Client: The target is glycine cleavage system protein H from Victivallis vadensis: MKLYCKEHLWLERRGNDWLLGLTDYAIAMLGEIIWLEFSNSLDCEQGTAIVTLESSKIAWEIVSPVTAEVIEWNPRLQDDPGLLNRSPEQQGWFCRLRNVQPDPSVWMPCEAYLNYTEGL
The starting design is a 72-residue minibinder: QSLALKLLKELIRFIRRHEDILKSDEDTFTVPVSADDDDEDAPAAPFTVSKKTFLKSLARKARRVQDAYLAQ

Predicted structure:
Amino acid sequence: MKLYCKEHLWLERRGNDWLLGLTDYAIAMLGEIIWLEFSNSLDCEQGTAIVTLESSKIAWEIVSPVTAEVIEWNPRLQDDPGLLNRSPEQQGWFCRLRNVQPDPSVWMPCEAYLNYTEGL
Amino acid sequence: QSLALKLLKELIRFIRRHEDILKSDEDTFTVPVSADDDDEDAPAAPFTVSKKTFLKSLARKARRVQDAYLAQ
Repeated sequence: MKLYCKEHLWLERRGNDWLLGLTDYAIAMLGEIIWLEFSNSLDCEQGTAIVTLESSKIAWEIVSPVTAEVIEWNPRLQDDPGLLNRSPEQQGWFCRLRNVQPDPSVWMPCEAYLNYTEGL
Repeated sequence: QSLALKLLKELIRFIRRHEDILKSDEDTFTVPVSADDDDEDAPAAPFTVSKKTFLKSLARKARRVQDAYLAQ
């Protein structure tokens, strides 16, 4: 099960855990990612910074869309920021989270997200 | 064209794109970013940018120019 929010983040269920990442749409806007930094925290609180990205166009501070325990930060992405350009919705995940309760007023299925981005 | 010159041109473009951030006293900004700056119909998405994070990125870009210049 994969869910999306208006801030262009996705959540994908993996057993009892969820992967969090950045959508293809957002990467298309940002362009080439040349540097990134994780907070590397053991948990995230909704609204607190978890990832900083640098592209040719901006430096973006991503805040967590959820409050959860962080099980793992993606070591491949940490070593290779360009992975976010090549595979944003598969291999380019940020972190693996536990105890996520996606709010259905925030999180939408893929078709709803595609309709949302078409209206932009 | 040398790497240093390429990176310098990219730095100058980045500064010009965000002169409003440099001139403002605010701590955070919502910046619309478009896939194609030359197409007014191209979609754009808002991104939150803190001035502190912006200035750190600027410093990193400037350091990359300096390093490339010294290496030639």
What is the site like?

Consultant: It joins a helical patch around the target's Met29 and Leu30 to strands bearing Trp35, Glu54 and Ala59 through Glu61, and a loop from Ser55 to Ile58. All structures and outcomes here are computed predictions, not measurements. Each step substitutes binder residues in the template, the best design so far.

Client: What about valine 33 to isoleucine, serine 57 to alanine and arginine 64 to histidine? Val33 touches target Lys57 and Ile58; the others bond to target Glu54.

Consultant: Predicted affinity falls. Ile33 adds target Met29, but the hydrogen bond and salt bridge to Glu54 go, and losing that charge pairing may be the cost.

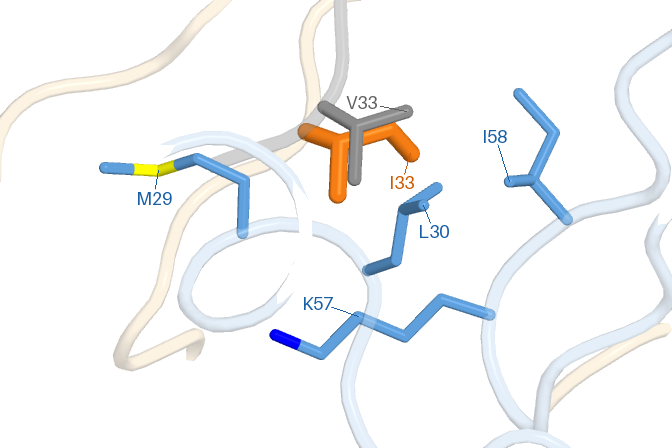
Valine 33 to isoleucine near target Met29, Lys57 and Ile58, with the old side chain gray, the new orange and the target blue. Only one of the repeated predictions is pictured each time, with dashes for its possible hydrogen bonds; only those that persist from model to model count as bonds in the text.

Client: And valine 33 to glutamate with arginine 64 to tyrosine, starting from those same contacts?

Consultant: That is expected to hurt greatly, and no reliable binding arrangement emerges. Adding negative charge beside target Ile58 while removing a salt bridge could explain it.

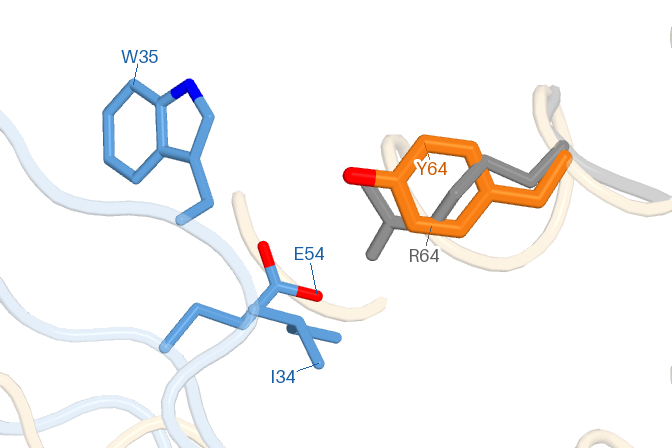
Arginine 64 to tyrosine, overlaid on the earlier pose, near target Ile34, Trp35 and Glu54.

Client: Serine 57 to lysine, arginine 60 to leucine and lysine 61 to phenylalanine? All three originals engage target Glu54.

Consultant: Predicted affinity drops sharply, leaving the binder's placement uncertain. The new lysine probably cannot replace the salt bridges of binder Arg60 and Lys61.

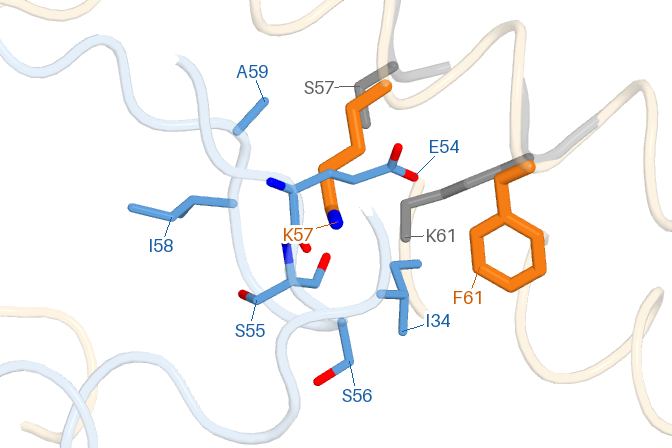
Serine 57 to lysine and lysine 61 to phenylalanine, overlaid on the earlier pose, near target Glu54 and Ser55.

Client: Alanine 45 to serine and serine 57 to alanine? Ala45 touches target Met29, and Ser57 hydrogen-bonds to target Glu54.

Consultant: This is expected to help, and becomes the template. Ser45 leaves Met29, Ala57 still rests against Glu54, and binder Pro46 and Phe47 reach target His8. The serine's hydrogen bond seems dispensable, though neither substitution earns credit alone.

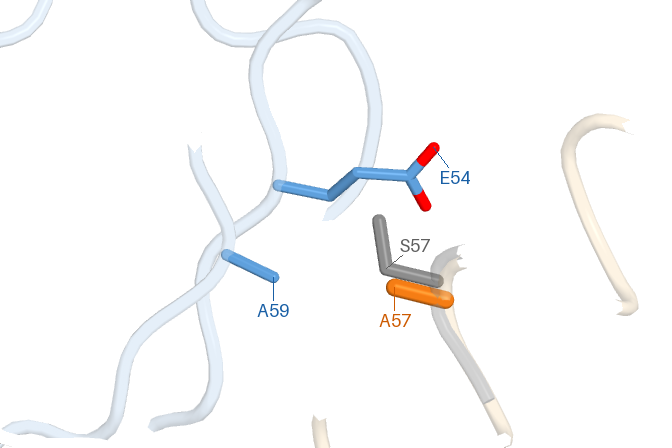
Serine 57 to alanine beside target Glu54 and Ala59.

Client: Alanine 35 to proline, threonine 48 to lysine and valine 49 to threonine? The first two make backbone bonds to target Lys57 and Glu61 respectively; Val49 lies against target Ala59 and Trp60.

Consultant: Predicted affinity holds level, so the template stays. Thr49 bonds to Ala59's backbone, perhaps offsetting the bond lost at Pro35, while Lys48 preserves the backbone pairing.

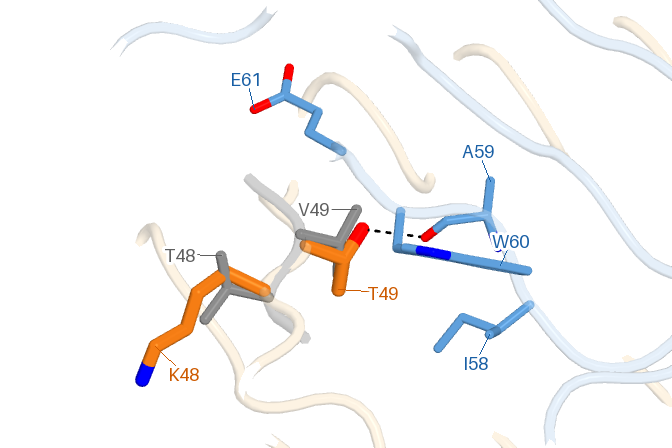
Valine 49 to threonine and threonine 48 to lysine along target Ala59, Trp60 and Glu61.

Client: Phenylalanine 14 to tyrosine and arginine 60 to asparagine? Phe14 contacts target Lys57 and Ile58; Arg60 lies on target Trp35 and pairs with Glu54.

Consultant: A large loss is predicted. Tyr14 keeps its neighbours, but Asn60 only grazes Glu54. Short and neutral, it probably lacks both the reach and the charge needed.

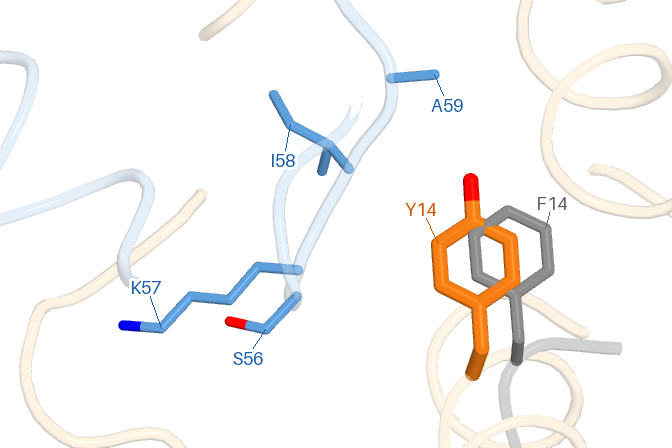
Phenylalanine 14 to tyrosine beside target Lys57 and Ile58.

Client: Leucine 22 to phenylalanine, alanine 35 to proline and valine 49 to threonine? Leu22 has no lasting target contact, Ala35 bonds to target Lys57, and Val49 touches target Ala59 and Trp60.

Consultant: Predicted affinity rises, and all three carry forward. Pro35 meets target Met29, Thr49 makes only light contact, and binder Phe14 and His18 reach target Ala59. Phe22 stays off the interface, so any contribution is presumably indirect.

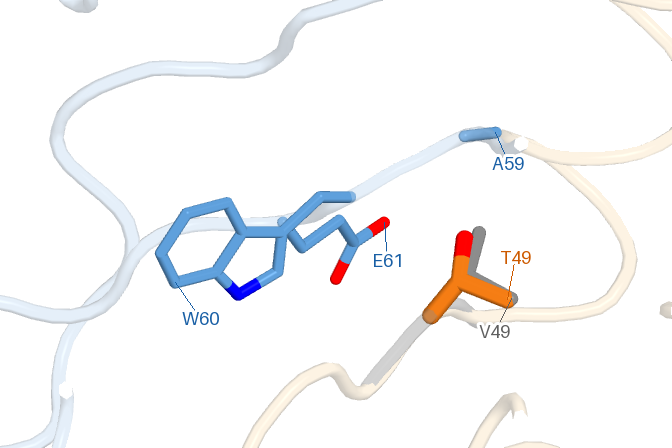
Valine 49 to threonine beside target Ala59, Trp60 and Glu61.

Client: Arginine 17 to isoleucine, valine 31 to phenylalanine and arginine 60 to lysine? On the target, Arg17 holds Lys57, Val31 touches Ile58, and Arg60 spans Trp35 and Glu54.

Consultant: Together they are expected to hurt badly. With no dependable model of the complex, crowding by Phe31 and lost arginine contacts are only guesses.

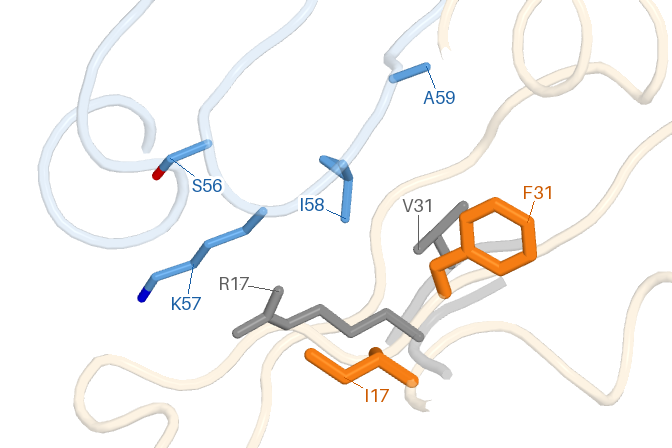
Arginine 17 to isoleucine and valine 31 to phenylalanine near target Lys57 and Ile58.

Client: Histidine 18 to asparagine and threonine 48 to lysine? His18 touches target Ile58 and bonds to Ala59's backbone; Thr48 pairs with target Glu61.

Consultant: Predicted binding weakens. Asn18 bonds to target Lys57's backbone instead, and binder Phe14 loses Ala59. Lys48 retains the pairing, so losing the histidine ring seems the likelier cause.

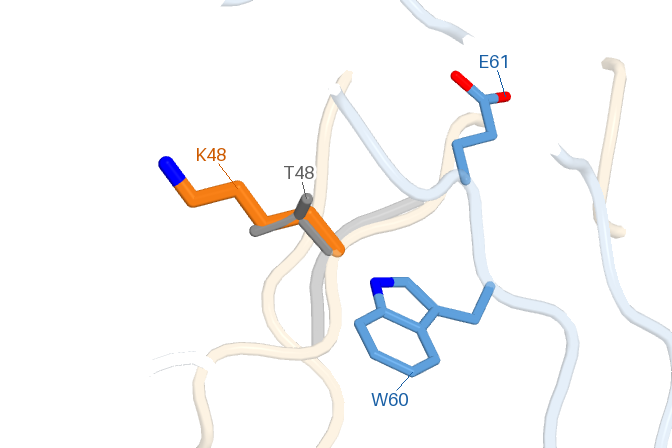
Threonine 48 to lysine beside target Trp60 and Glu61.

Client: What if threonine 48 to lysine comes with phenylalanine 54 to methionine? Binder Phe54 only brushes target Ala59.

Consultant: Little change is predicted, and the template stands. Lys48 keeps its backbone bond and Met54 settles against target Ile58 and Ala59, but binder Phe47 loses target Met29. Gains and losses may cancel.

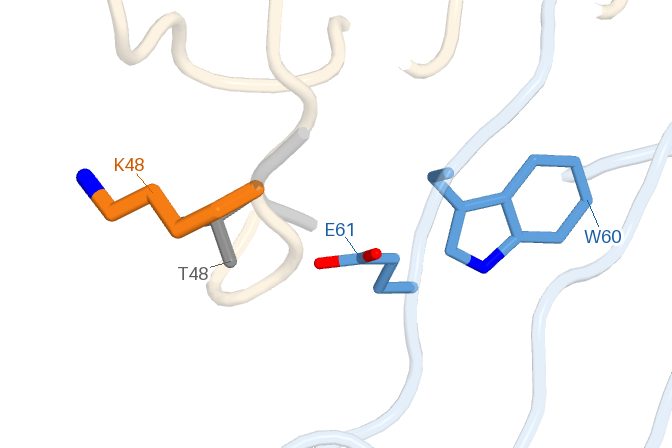
Threonine 48 to lysine with target Trp60 and Glu61.

Client: And phenylalanine 54 to methionine with lysine 61 to phenylalanine? Lys61 forms a salt bridge with target Glu54 and bonds to Ser55's backbone.

Consultant: This step is expected to hurt. Met54 packs as before, but Phe61 merely skims target Ser56. A phenyl ring can make neither of lysine's bonds, which likely explains the decline.

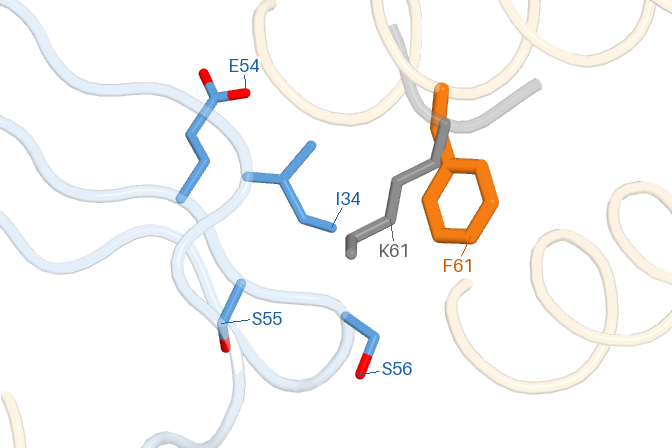
Lysine 61 to phenylalanine near target Glu54, Ser55 and Ser56.

Client: Arginine 17 to glutamine and arginine 60 to lysine? Arg17 bonds to target Lys57's backbone; Arg60 still spans target Trp35 and Glu54.

Consultant: Predicted affinity falls. Gln17 hardly reaches the loop, and Lys60 keeps Trp35 without the salt bridge. Charge alone may not replace arginine's longer reach, though either substitution could be responsible.

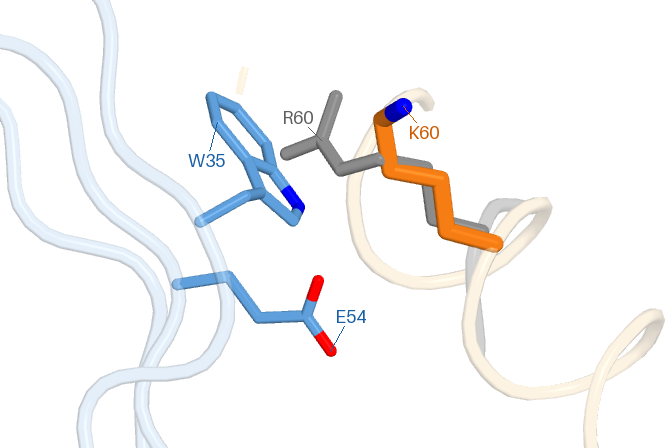
Arginine 60 to lysine beside target Trp35 and Glu54.

Client: Glutamate 10 to proline, threonine 49 to valine and arginine 60 to lysine? Glu10 grazes target Ser56, Thr49 grazes target Ala59 through Glu61, and Arg60 has those same partners.

Consultant: The predicted drop is steep, with no trustworthy docking. Proline may disrupt the binder's first helix, compounding the loss of arginine.

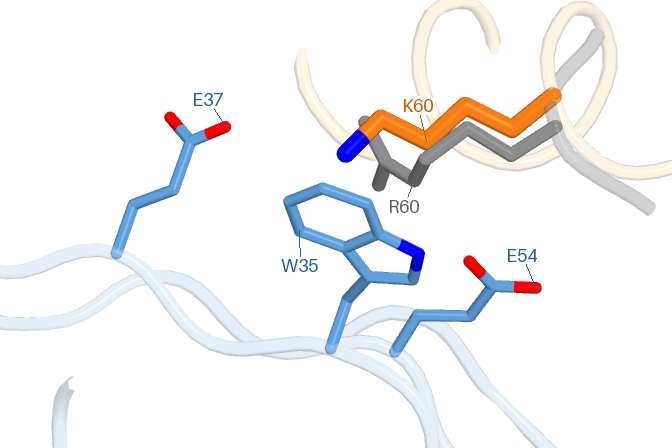
Arginine 60 to lysine near target Trp35, Glu37 and Glu54.

Client: Phenylalanine 14 to tyrosine and serine 34 to glutamate? Phe14 covers target Lys57 through Ala59, and Ser34's backbone bonds to Lys57.

Consultant: Weaker binding is expected. Tyr14 gives up Ala59 and Glu34 finds no stable partner, suggesting a looser hold around the target's loop.

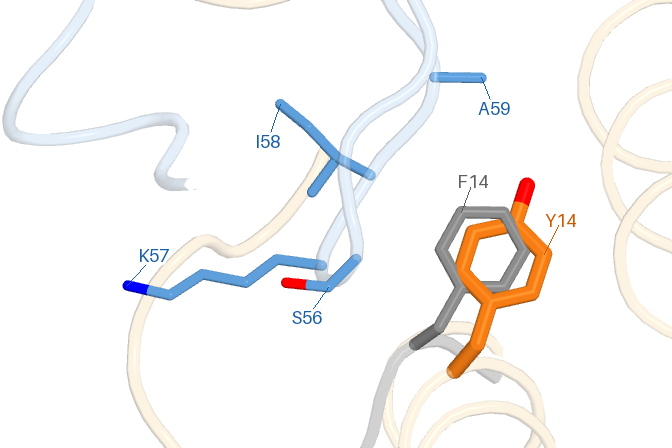
Phenylalanine 14 to tyrosine near target Lys57, Ile58 and Ala59.

Client: Lysine 6 to arginine, histidine 18 to asparagine and threonine 48 to lysine? Binder Lys6 lacks a steady target partner, His18 engages target Ile58 and Ala59, and Thr48 pairs with target Glu61.

Consultant: Predicted affinity declines. Arg6 adds no contact and Lys48 stays paired. Asn18 again switches to target Lys57 as binder Phe14 loses Ala59, hinting that the histidine matters.

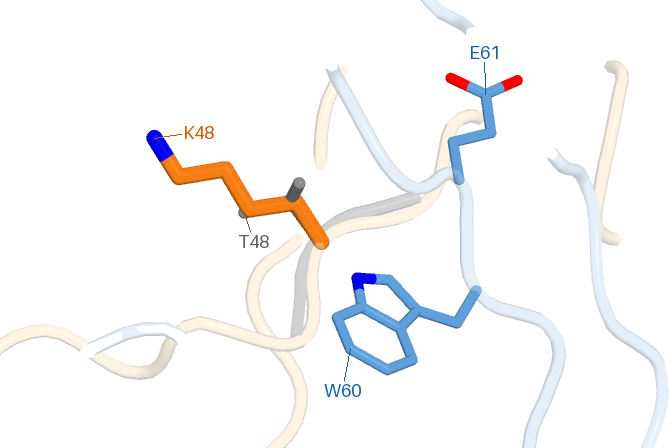
Threonine 48 to lysine next to target Trp60 and Glu61.

Client: Threonine 49 to glutamine and serine 50 to lysine? Thr49 lightly touches the target strand, where Ser50 hydrogen-bonds to Glu61.

Consultant: That is expected to hurt severely, and the binder cannot be placed with confidence. Longer side chains may disturb the close pairing of strands.

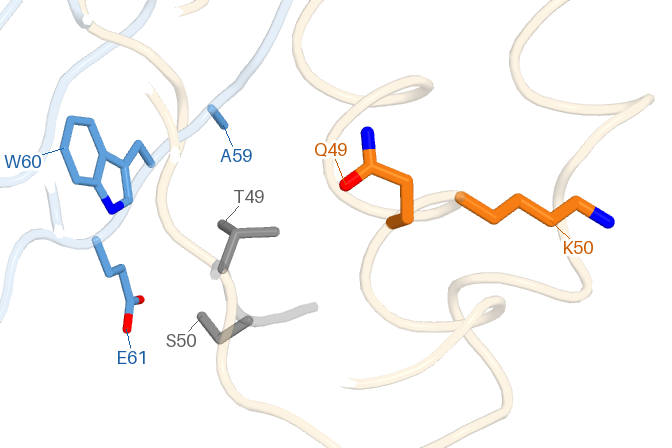
Threonine 49 to glutamine and serine 50 to lysine, overlaid on the earlier pose, beside target Ala59 through Glu61.

Client: Serine 45 to alanine and phenylalanine 54 to methionine? Ser45 has no regular target contact, and Phe54 just brushes target Ala59.

Consultant: Predicted affinity rises, making this the template. Ala45 and binder Pro43 meet target Met29, while Met54 fits against target Ile58 and Ala59. Better nonpolar packing at both patches probably contributes.

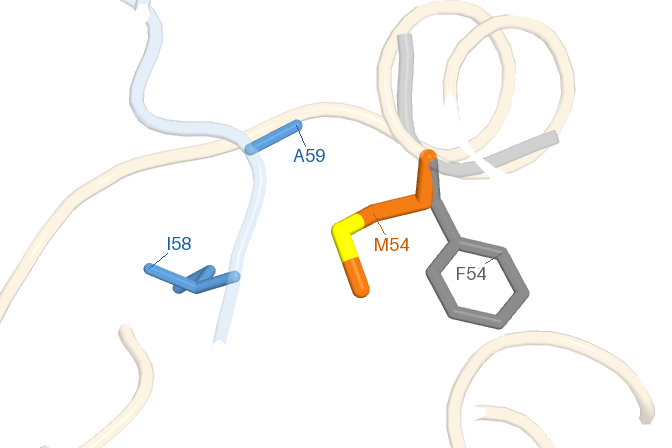
Phenylalanine 54 to methionine beside target Ile58 and Ala59.

Client: Phenylalanine 47 to leucine and alanine 57 to aspartate? Phe47 sits among target Ala26, Met29, Leu30 and Trp60; Ala57 touches target Glu54.

Consultant: Predicted binding suffers heavily. Leu47 keeps only Leu30 and Trp60, Asp57 puts negative charge beside Glu54, and binder Lys61 loses its salt bridge. Reduced packing and repulsion plausibly combine.

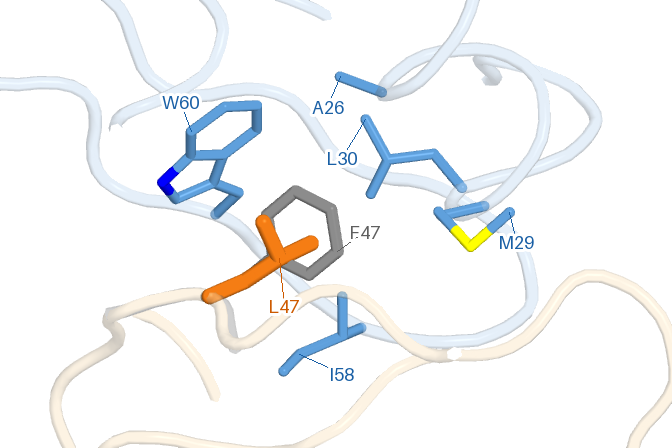
Phenylalanine 47 to leucine among target Ala26, Met29, Leu30 and Trp60.

Client: Proline 35 to valine, alanine 45 to arginine and arginine 60 to serine? The first two touch target Met29, Pro35 also bonds to target Lys57, and Arg60 spans target Trp35 and Glu54.

Consultant: Predicted affinity plunges. Val35 and Arg45 keep Met29 and add neighbours, but Ser60 offers only a hydrogen bond to Glu54, and binder Arg17 loses loop contacts. Those losses likely outweigh the additions.

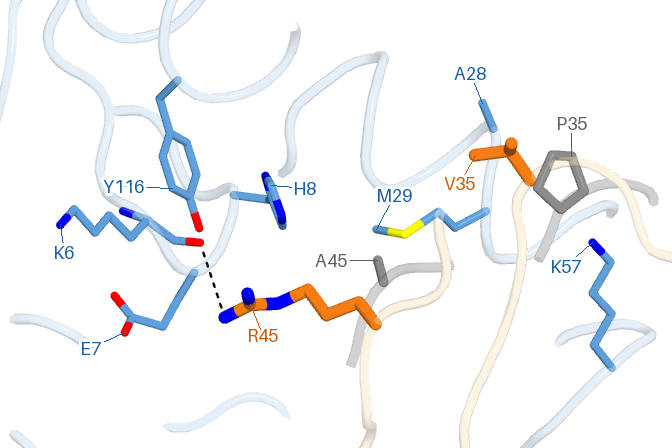
Alanine 45 to arginine and proline 35 to valine near target Lys6, His8, Ala28 and Met29.

Client: Which design is best overall?

Consultant: The one carrying leucine 22 to phenylalanine, alanine 35 to proline, valine 49 to threonine, phenylalanine 54 to methionine and serine 57 to alanine. It is predicted to bind far better than the start, with a confidently modelled interface.
Its sequence is: QSLALKLLKELIRFIRRHEDIFKSDEDTFTVPVSPDDDDEDAPAAPFTTSKKTMLKALARKARRVQDAYLAQ

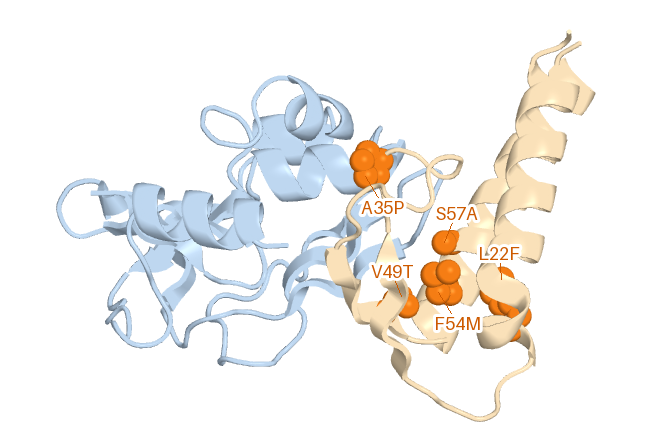
The whole final complex, with the target pale blue, the binder pale orange and side chains that differ from the start as orange spheres.

Client: So what does this target want?

Consultant: The predictions favor long, positive side chains around target Glu54: binder Arg60, which also covers target Trp35, plus Lys61 and Arg64, with a small, neutral residue at binder position 57. They favor aromatic Phe47 in the target's nonpolar patch, compact Pro35 and Ala45 against target Met29, and flexible Met54 over target Ile58 and Ala59. Binder Phe14, Arg17 and His18 hold the target's loop, while Thr48 and Thr49 bond to its strand's backbone.

Since the substitutions come in groups, individual roles remain inferences. Still, the predictions argue against acid beside target Glu54, replacing binder Arg60 even with lysine, shrinking Phe47, lengthening binder side chains 49 and 50 together, or putting proline inside the first helix.